Biochemist: What surface does the binder cover on this DUF218 domain-containing protein from Vibrionaceae?

The target sequence: MLEPCTVLTWTDNQLITPDTSWVLTHRNYYPRCEQLVTTRSLRELDIYLNQHQYFTEPCGVVDPRFPILAFSYGEGREVNQLIAEQVITIMLSQPRIQAILQWEICDIVLDSQPNFKSRVTSIQFGHNETYMTTKEVALKAIQYTQVRKVNIVAQLWHASRCIRQAVECGWHCISLRGVDAFAPTDPQPWVRHPLSWLLKESRYRYTESQEGNFVIQPRTTV

The starting binder, a 66-residue minibinder: YELTPEEFDILHDAYEAVELGTMDPEELAEFLEENLGIVVEDKKDAYAVAHQLLLDFVLRHFSRNQ

Structure prediction before any mutation:
């Protein structure tokens, strides 16, 4: 059961949430990757993921006084459809909530719920841009509102980076909702499988740690 | 074999190029030999070899953060 959380926090480059755990219970998400990983590597991976947060469980309570900020996962609709469905569910249950949505999510939401047009803002590419990083999404989003508290919707393996980047941009993240899914046919290879995402996220974290922007430390509680 | 951080970056780029279809597995096998000195006996195994090397770097990086 999620406890109310007014602000998700980030300490020593680790997200502090009420209940985080390794998710090897989601081993059914690895069926294509098991042939690439030895039994020893699976045990080491289990230890590693119990000590480093890559997956974040939904947490906090959605506060309708503050907007949704939704991040896309991949270019296609395999996961983005599910993210959009989370956004729609929140917006239906909270009729006055506003949403600031990465454009892939916004397009799906408005395709399904055109009546939400006055309640959504689409985060679009700037001039000459063909890609937005997670940080750029959070930076663009903060320009659309004077409030600094936000409800996050994201893919749950992407969420820790989304929250970290939002906090670094000046957001106070109140809640997280999202989906635990991958997009095996997406043009972006890093969103196709859990291990592909692990490699991509780990490379990001290593680069950030070498630049002094991230501290790679195991969690003391696991 | 233990990748350096520079080797991890270039191998991960090559790994993603195979995923994107801009590099085939035979070219990845050549990459492994030319850049890392790793000979893959069956070139079809290059993808799995690369994946394991990248994963081992990730797992070791964590164990060496002291």
């Amino acid at each position: 059961m999620l406890e109310p959380c007014t602000v998700l926090t980030w300490t020593d480059n680790q997200l502090i949430t009420p209940d985080t755990s390794w998710v090897l219970t989601h081993r059914n998400y690895y069926p294509r990757c098991e042939q690439l990983v030895t039994t020893r590597s699976l045990r080491e991976l289990d230890i590693y993921l119990n000590q480093h947060q890559y997956f974040t469980e939904p947490c906090g309570v959605v506060d309708p006084r503050f907007p949704i900020l939704a991040f896309s996962y991949g270019e296609g609709r395999e996961v983005n459809q599910l993210i959009a469905e989370q956004v729609i569910t929140i917006m239906l249950s909270q009729p006055r909530i506003q949403a600031i949505l990465q454009w892939e999510i916004c397009d799906i939401v408005l395709d399904s719920q055109p009546n939400f047009k006055s309640r959504v803002t689409s985060i679009q590419f700037g001039h000459n841009e063909t890609y937005m990083t997670t940080k750029e999404v959070a930076l663009k989003a903060i320009q659309y509102t004077q409030v600094r508290k936000v409800n996050i919707v994201a893919q749950l393996w992407h969420a820790s980076r989304c929250i970290r980047q939002a906090v670094e941009c000046g957001w106070h993240c109140i809640s997280l909702r999202g989906v635990d899914a991958f997009a095996p046919t997406d043009p972006q290879p890093w969103v196709r499988h859990p291990l592909s995402w692990l490699l991509k996220e780990s490379r990001y974290r290593y680069t950030e740690s070498q630049e002094g922007n991230f501290v790679i430390q195991p969690r003391t509680t696991v | 074999y233990e990748l350096t951080p520079e080797e991890f970056d270039i191998l991960h780029d090559a790994y993603e190029a195979v995923e994107l279809g801009t590099m085939d597995p035979e070219e990845l096998a050549e990459f492994l030999e030319e850049n890392l000195g790793i000979v893959v006996e069956d070139k079809k195994d290059a993808y799995a070899v690369a994946h394991q090397l990248l994963l081992d770097f990730v797992l070791r990086h964590f164990s060496r953060n002291q």

Structural biologist: A largely helical one. Binder helix 1 follows the target from Pro189 to Tyr206, passing Leu199, Lys200 and Arg203. Helix 3 lies mainly against target residues Leu36 through Tyr48. Every structure and binding effect here is computed, and none is measured.

Biochemist: Is the variant with E19D and A48Y predicted to bind better, worse or the same?

Structural biologist: Worse, and it has no reliable pose. Binder Glu19, on helix 1, touches target Pro189 and forms a salt bridge with Arg192, while Ala48, on helix 3, makes no steady contact. Aspartate may fall short, or tyrosine may crowd the interface. The starting sequence remains the working design.

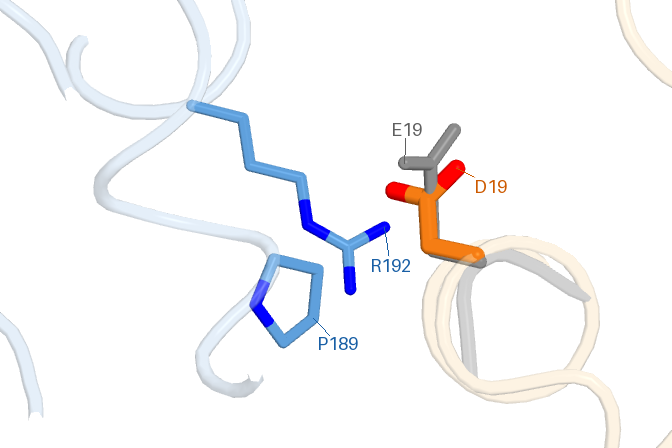
E19D overlaid on the working design's pose near target Pro189 and Arg192, with the old side chain gray, the new one orange and target residues blue. The close-ups each come from a single predicted structure, whose polar contacts are dashed; some don't hold up in repeat predictions, and the text doesn't count them.

Biochemist: Does predicted binding rise after L55K?

Structural biologist: No, it falls sharply, with no dependable pose. Binder Leu55, on helix 3, rests against target Val37. Lysine probably brings a charge into a spot suited to hydrocarbon.

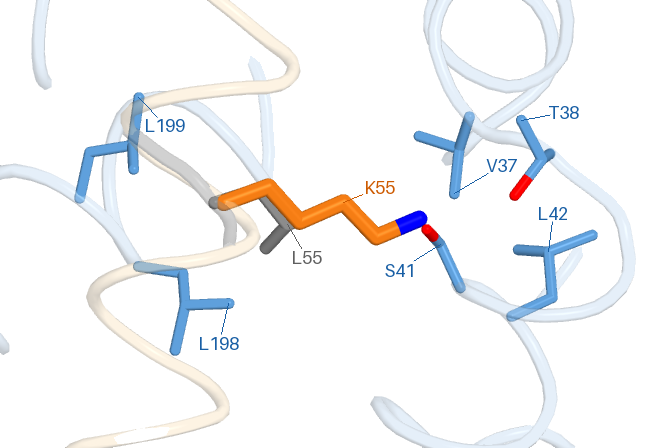
L55K overlaid on the working design's pose near target Val37, Ser41, Leu198 and Leu199.

Biochemist: In the model, does H51T tighten or loosen the complex?

Structural biologist: It tightens it greatly and becomes the working design. On helix 3, His51 touches target Leu36 and Leu195, while threonine keeps only Leu36. Binder Glu19 also loses its salt bridge, so the contacts don't explain the gain. Perhaps a smaller side chain lets the helix settle better.

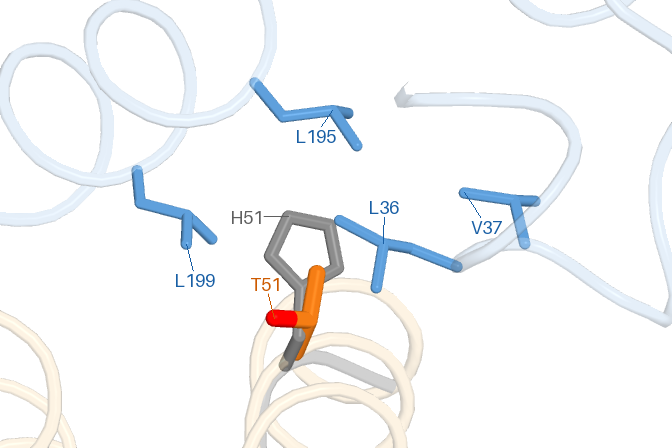
H51T beside target Leu36, Val37, Leu195 and Leu199.

Biochemist: True or false: relative to this working design, F62T is expected to favor binding.

Structural biologist: False; predicted binding is about the same, so Phe62 stays. Near the end of helix 3, its ring meets target Tyr48, Ser202 and Ile216. Threonine keeps Tyr48 and picks up target His52, suggesting the ring is dispensable.

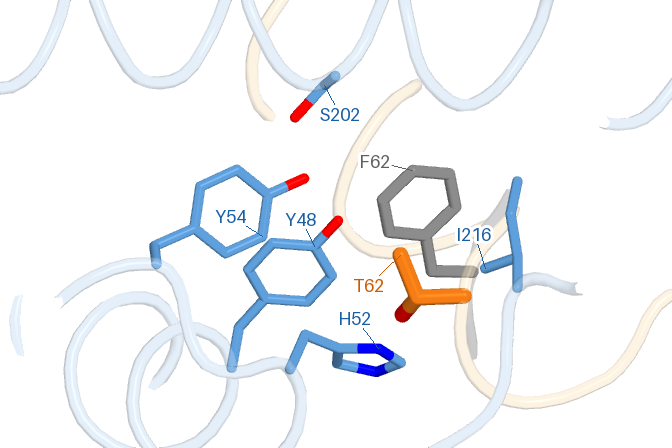
F62T among target Tyr48, His52, Ser202 and Ile216.

Biochemist: Is P5A better, worse or the same in the predictions?

Structural biologist: About the same, and it isn't adopted. Early in helix 1, proline and alanine both touch target Tyr206, so either small nonpolar side chain seems adequate.

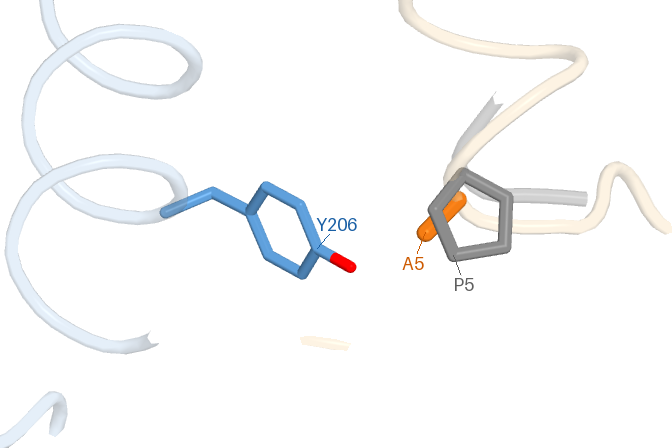
P5A beside target Tyr206.

Biochemist: Does computed binding rise after F8D?

Structural biologist: No, it falls. Binder Phe8, on helix 1, lies against target Arg203, but aspartate finds no lasting partner, and binder His12 loses its hydrogen bond to that arginine. A broad ring apparently serves better here than a short acid, despite the opposite charge nearby.

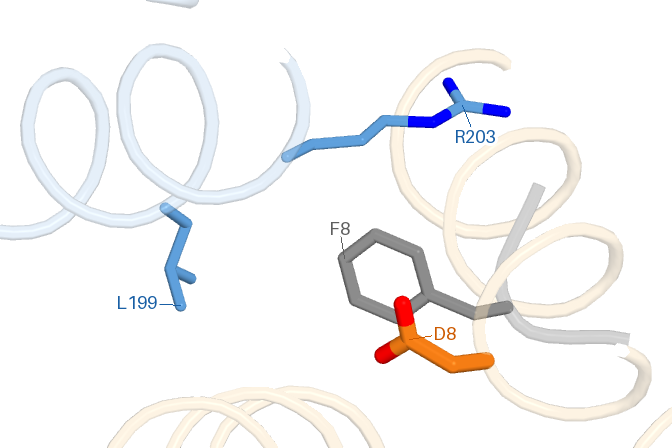
F8D near target Leu199 and Arg203.

Biochemist: Do E16G and F62E together tighten or loosen the modelled complex?

Structural biologist: They loosen it greatly. On helix 1, Glu16 touches target Pro189 and pairs with Lys200, whereas glycine only grazes Pro189 and may destabilize the helix. Glu62 keeps target Tyr48 and Ile216 and hydrogen-bonds to Tyr48 and Tyr54. The lost salt bridge is a plausible cause, but either substitution could contribute.

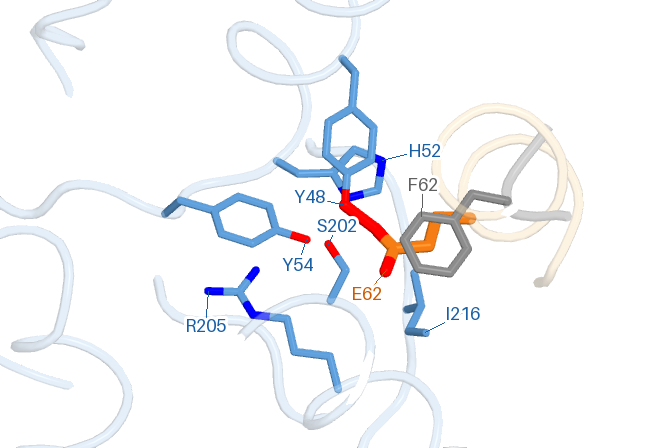
F62E among target Tyr48, Tyr54, Ser202 and Ile216.

Biochemist: True or false: F8E with L55P is predicted to favor binding.

Structural biologist: False; the pair strongly disfavors it, leaving no trustworthy pose. It removes the ring beside target Arg203 and the leucine now touching target Val37 and Leu195. Proline may also kink helix 3, though the two effects can't be separated.

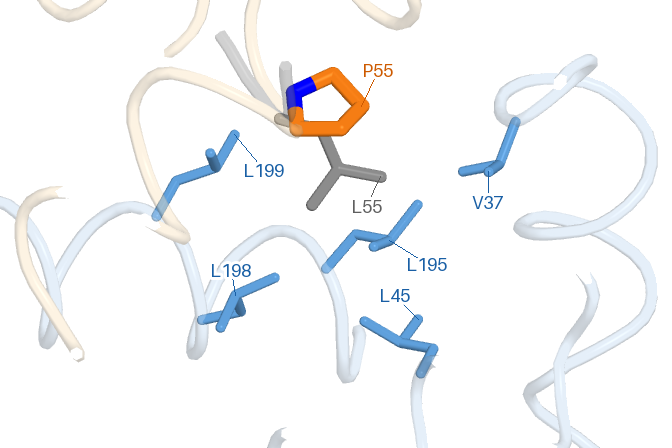
L55P overlaid on the working design's pose near target Val37, Leu45 and Leu195.

Biochemist: Is D9E expected to bind better, worse or the same?

Structural biologist: Far worse. On helix 1, Asp9 lies against target Arg203 and forms a salt bridge with it. Glutamate keeps the bridge and adds a hydrogen bond to Thr207, but no longer nestles against the arginine. Binder His12 also loses its Lys200 contact and its hydrogen bond to Arg203, so the longer acid may unsettle its neighbors.

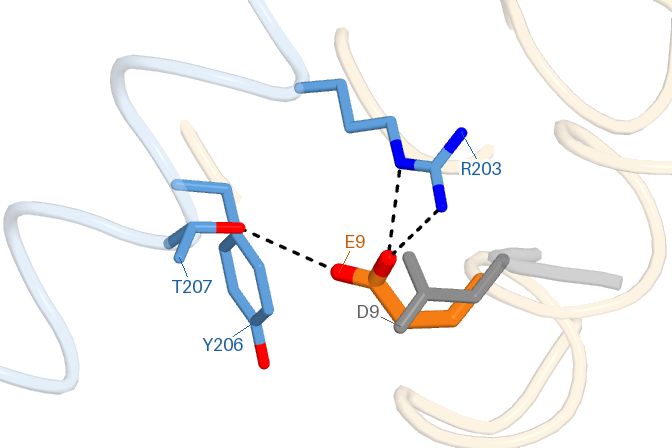
D9E beside target Arg203, Tyr206 and Thr207.

Biochemist: Does predicted binding rise after L59I with F62L?

Structural biologist: No, it falls. On helix 3, Leu59 meets target Arg40 and Tyr48, while isoleucine just brushes Tyr48. Leu62 keeps target Ser202 but trades Tyr48 and Ile216 for Tyr206. Both withdraw from Tyr48, which may be the shared cost.

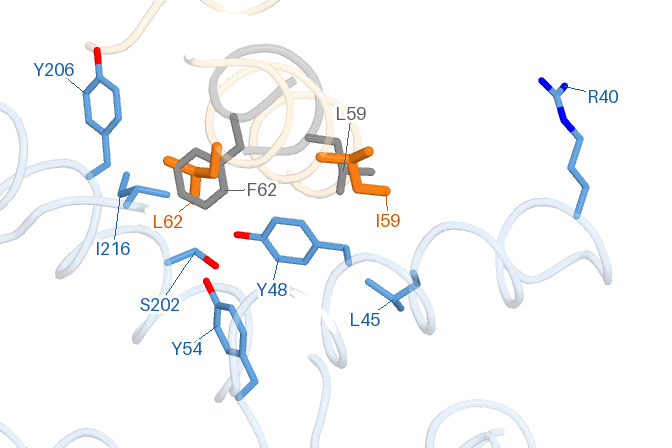
L59I and F62L near target Arg40, Tyr48, Ser202, Tyr206 and Ile216.

Biochemist: In the model, do A48S and V58I tighten or loosen the complex?

Structural biologist: They loosen it. Both sit on helix 3. Binder Ala48 hardly reaches target Leu36, while serine hydrogen-bonds to its backbone. Ile58 keeps valine's contacts with target Tyr48 and Ser202 and adds Leu199. These added contacts leave the decline unexplained.

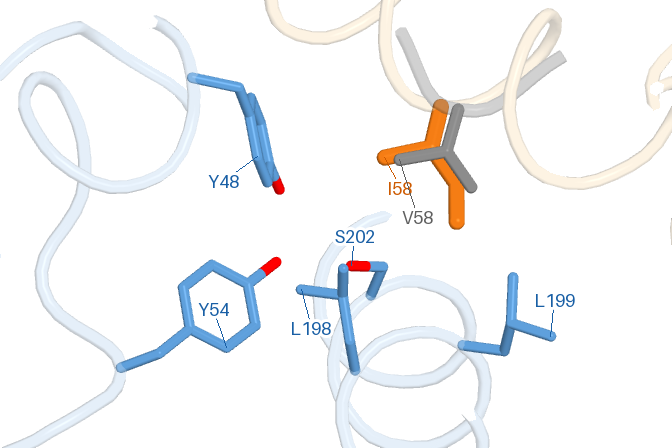
V58I among target Tyr48, Leu199 and Ser202.

Biochemist: True or false: E16R would favor binding in the predictions.

Structural biologist: False; it would strongly disfavor it. Arginine touches target Trp190 but gives up glutamate's Pro189 contact and Lys200 salt bridge. A positive charge probably suits that lysine poorly, and the glycine variant is also consistent with an acid being useful here.

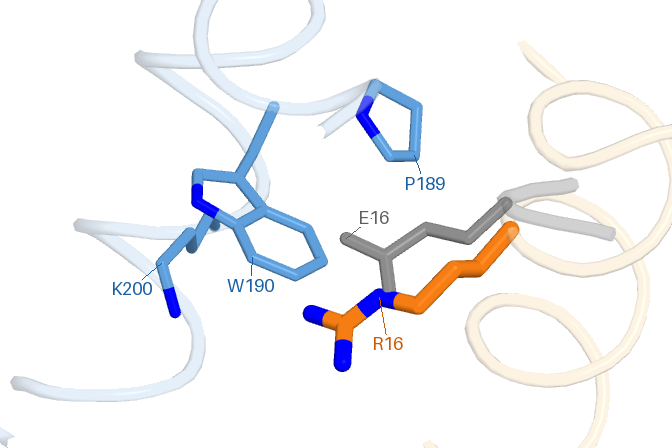
E16R beside target Pro189, Trp190 and Lys200.

Biochemist: Is H12E with L20E predicted to be better, worse or the same?

Structural biologist: Far worse. On helix 1, His12 spans target Leu199, Lys200 and Arg203. Glutamate forms a salt bridge with Arg203 but leaves the other two. Glu20, further along, touches target Pro189 as leucine does. Lost coverage at 12 or a charge against that nonpolar proline could be responsible.

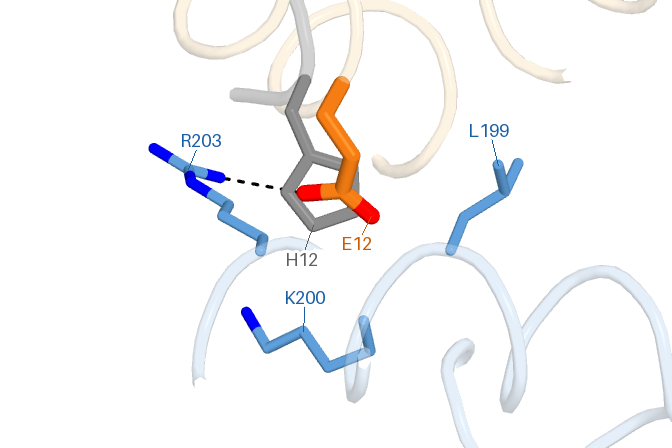
H12E beside target Leu199, Lys200 and Arg203.

Biochemist: Does modelled binding rise after E19M with T51M?

Structural biologist: No, it falls steeply. Met19 keeps target Pro189 and the backbone hydrogen bond with Arg192, but loses glutamate's hydrogen bond to Ser196. Met51 shifts from target Leu36 to Leu195 and Leu199. That fits a preference for a small residue at 51, although neither substitution is isolated.

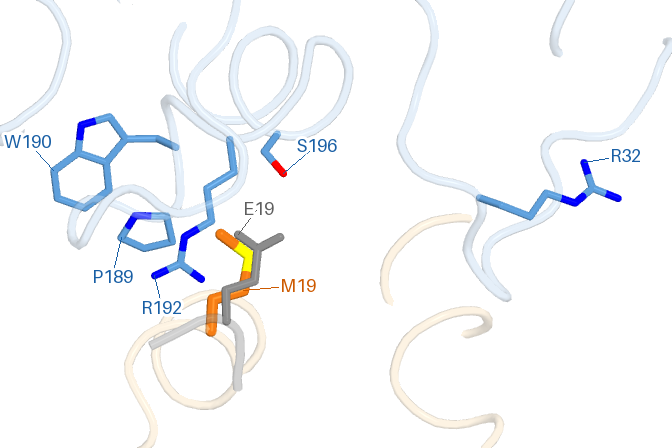
E19M near target Pro189, Arg192 and Ser196.

Biochemist: Do D13S and Q52M tighten or loosen the computed complex?

Structural biologist: They loosen it greatly. On helix 1, serine reduces Asp13's salt bridge with target Arg203 to a hydrogen bond. On helix 3, methionine swaps Gln52's hydrogen bond to target Thr39 for contact with Leu36. Either polar loss might matter.

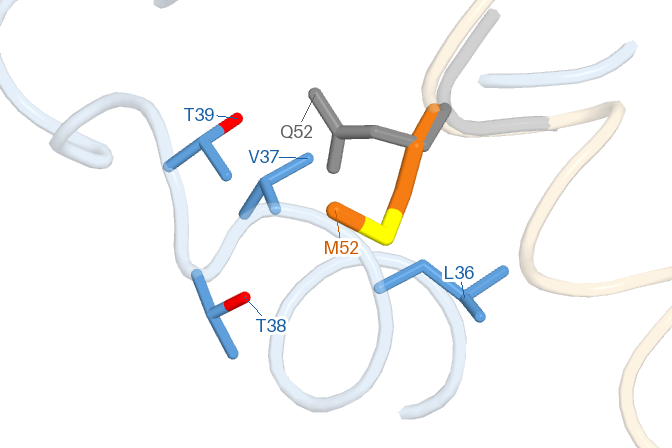
Q52M near target Leu36, Val37, Thr38 and Thr39.

Biochemist: True or false: F62I is expected to favor binding.

Structural biologist: False; it disfavors it in the model. Isoleucine keeps target Tyr48 but loses Ser202 and Ile216. Threonine loses those too at no clear cost, so that can't be the whole explanation. Its contact with target His52 may compensate.

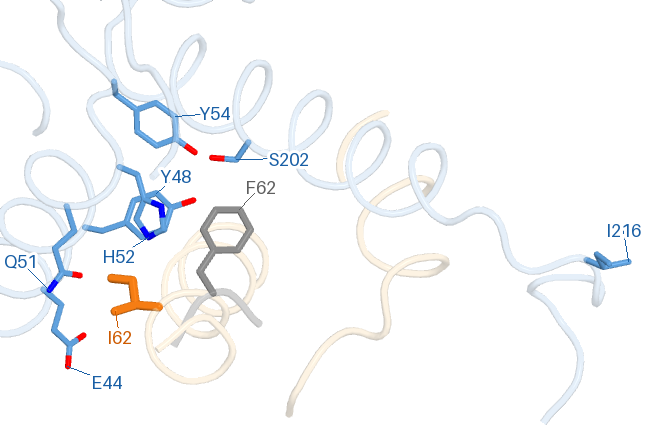
F62I among target Tyr48, His52, Ser202 and Ile216.

Biochemist: Is D9L with H12Y predicted to be better, worse or the same?

Structural biologist: Better, and both enter the working design. Leu9 gives up the salt bridge but lies against target Arg203 and Tyr206. Tyr12 still covers target Leu199, Lys200 and Arg203, without histidine's hydrogen bond. Lysine and arginine have long hydrocarbon stems, so broader nonpolar contact may outweigh the polar losses. The credit belongs to the pair.

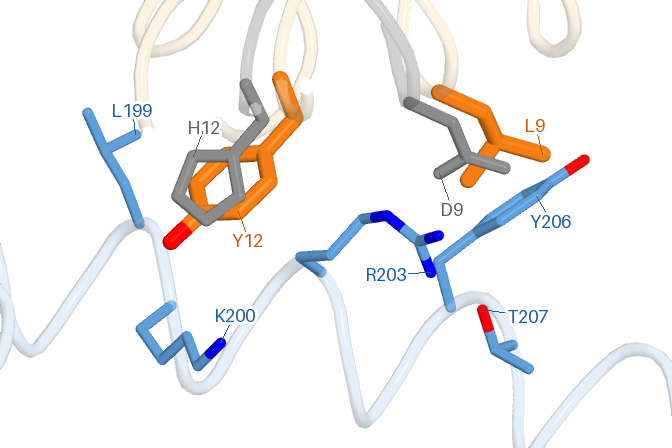
D9L and H12Y beside target Leu199, Lys200, Arg203 and Tyr206.

Biochemist: Which design comes out best overall?

Structural biologist: The one carrying H51T, D9L and H12Y. It is predicted to bind far better than the start, with a confidently modelled interface.

Its sequence: YELTPEEFLILYDAYEAVELGTMDPEELAEFLEENLGIVVEDKKDAYAVATQLLLDFVLRHFSRNQ

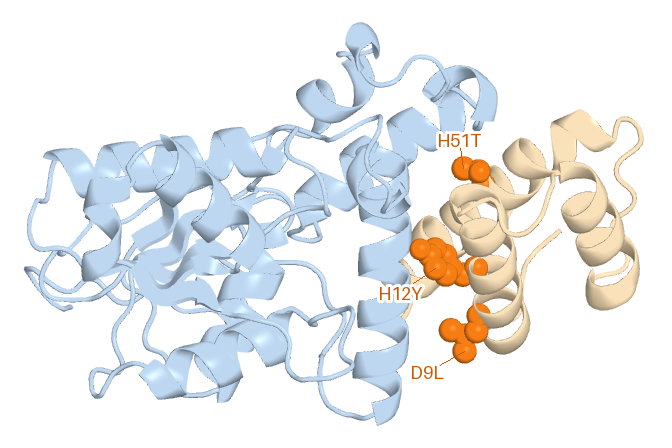
The final complex, with the target pale blue, the binder pale orange and side chains that differ from the start as orange spheres.

Biochemist: What does this target want from a binder?

Structural biologist: On helix 1, the predictions favor Phe8, Leu9 and Tyr12, large side chains covering the target from Leu199 to Tyr206. They favor an acid at 16 facing target Lys200. Asp13, Glu19 and Leu20 seem worth keeping, though each changes only in paired variants.

On helix 3, they favor small Thr51 and nonpolar Leu55 against the patch around target Leu36, Val37 and Leu195. Paired variants tentatively support polar Gln52, and Val58 and Leu59 against target Tyr48. Position 62 accepts phenylalanine or threonine, and position 5 proline or alanine.

They disfavor aspartate at 8, glutamate at 9, arginine at 16, lysine at 55 and isoleucine at 62. Close fit appears to matter more here than simply adding acids opposite the target's positive charges.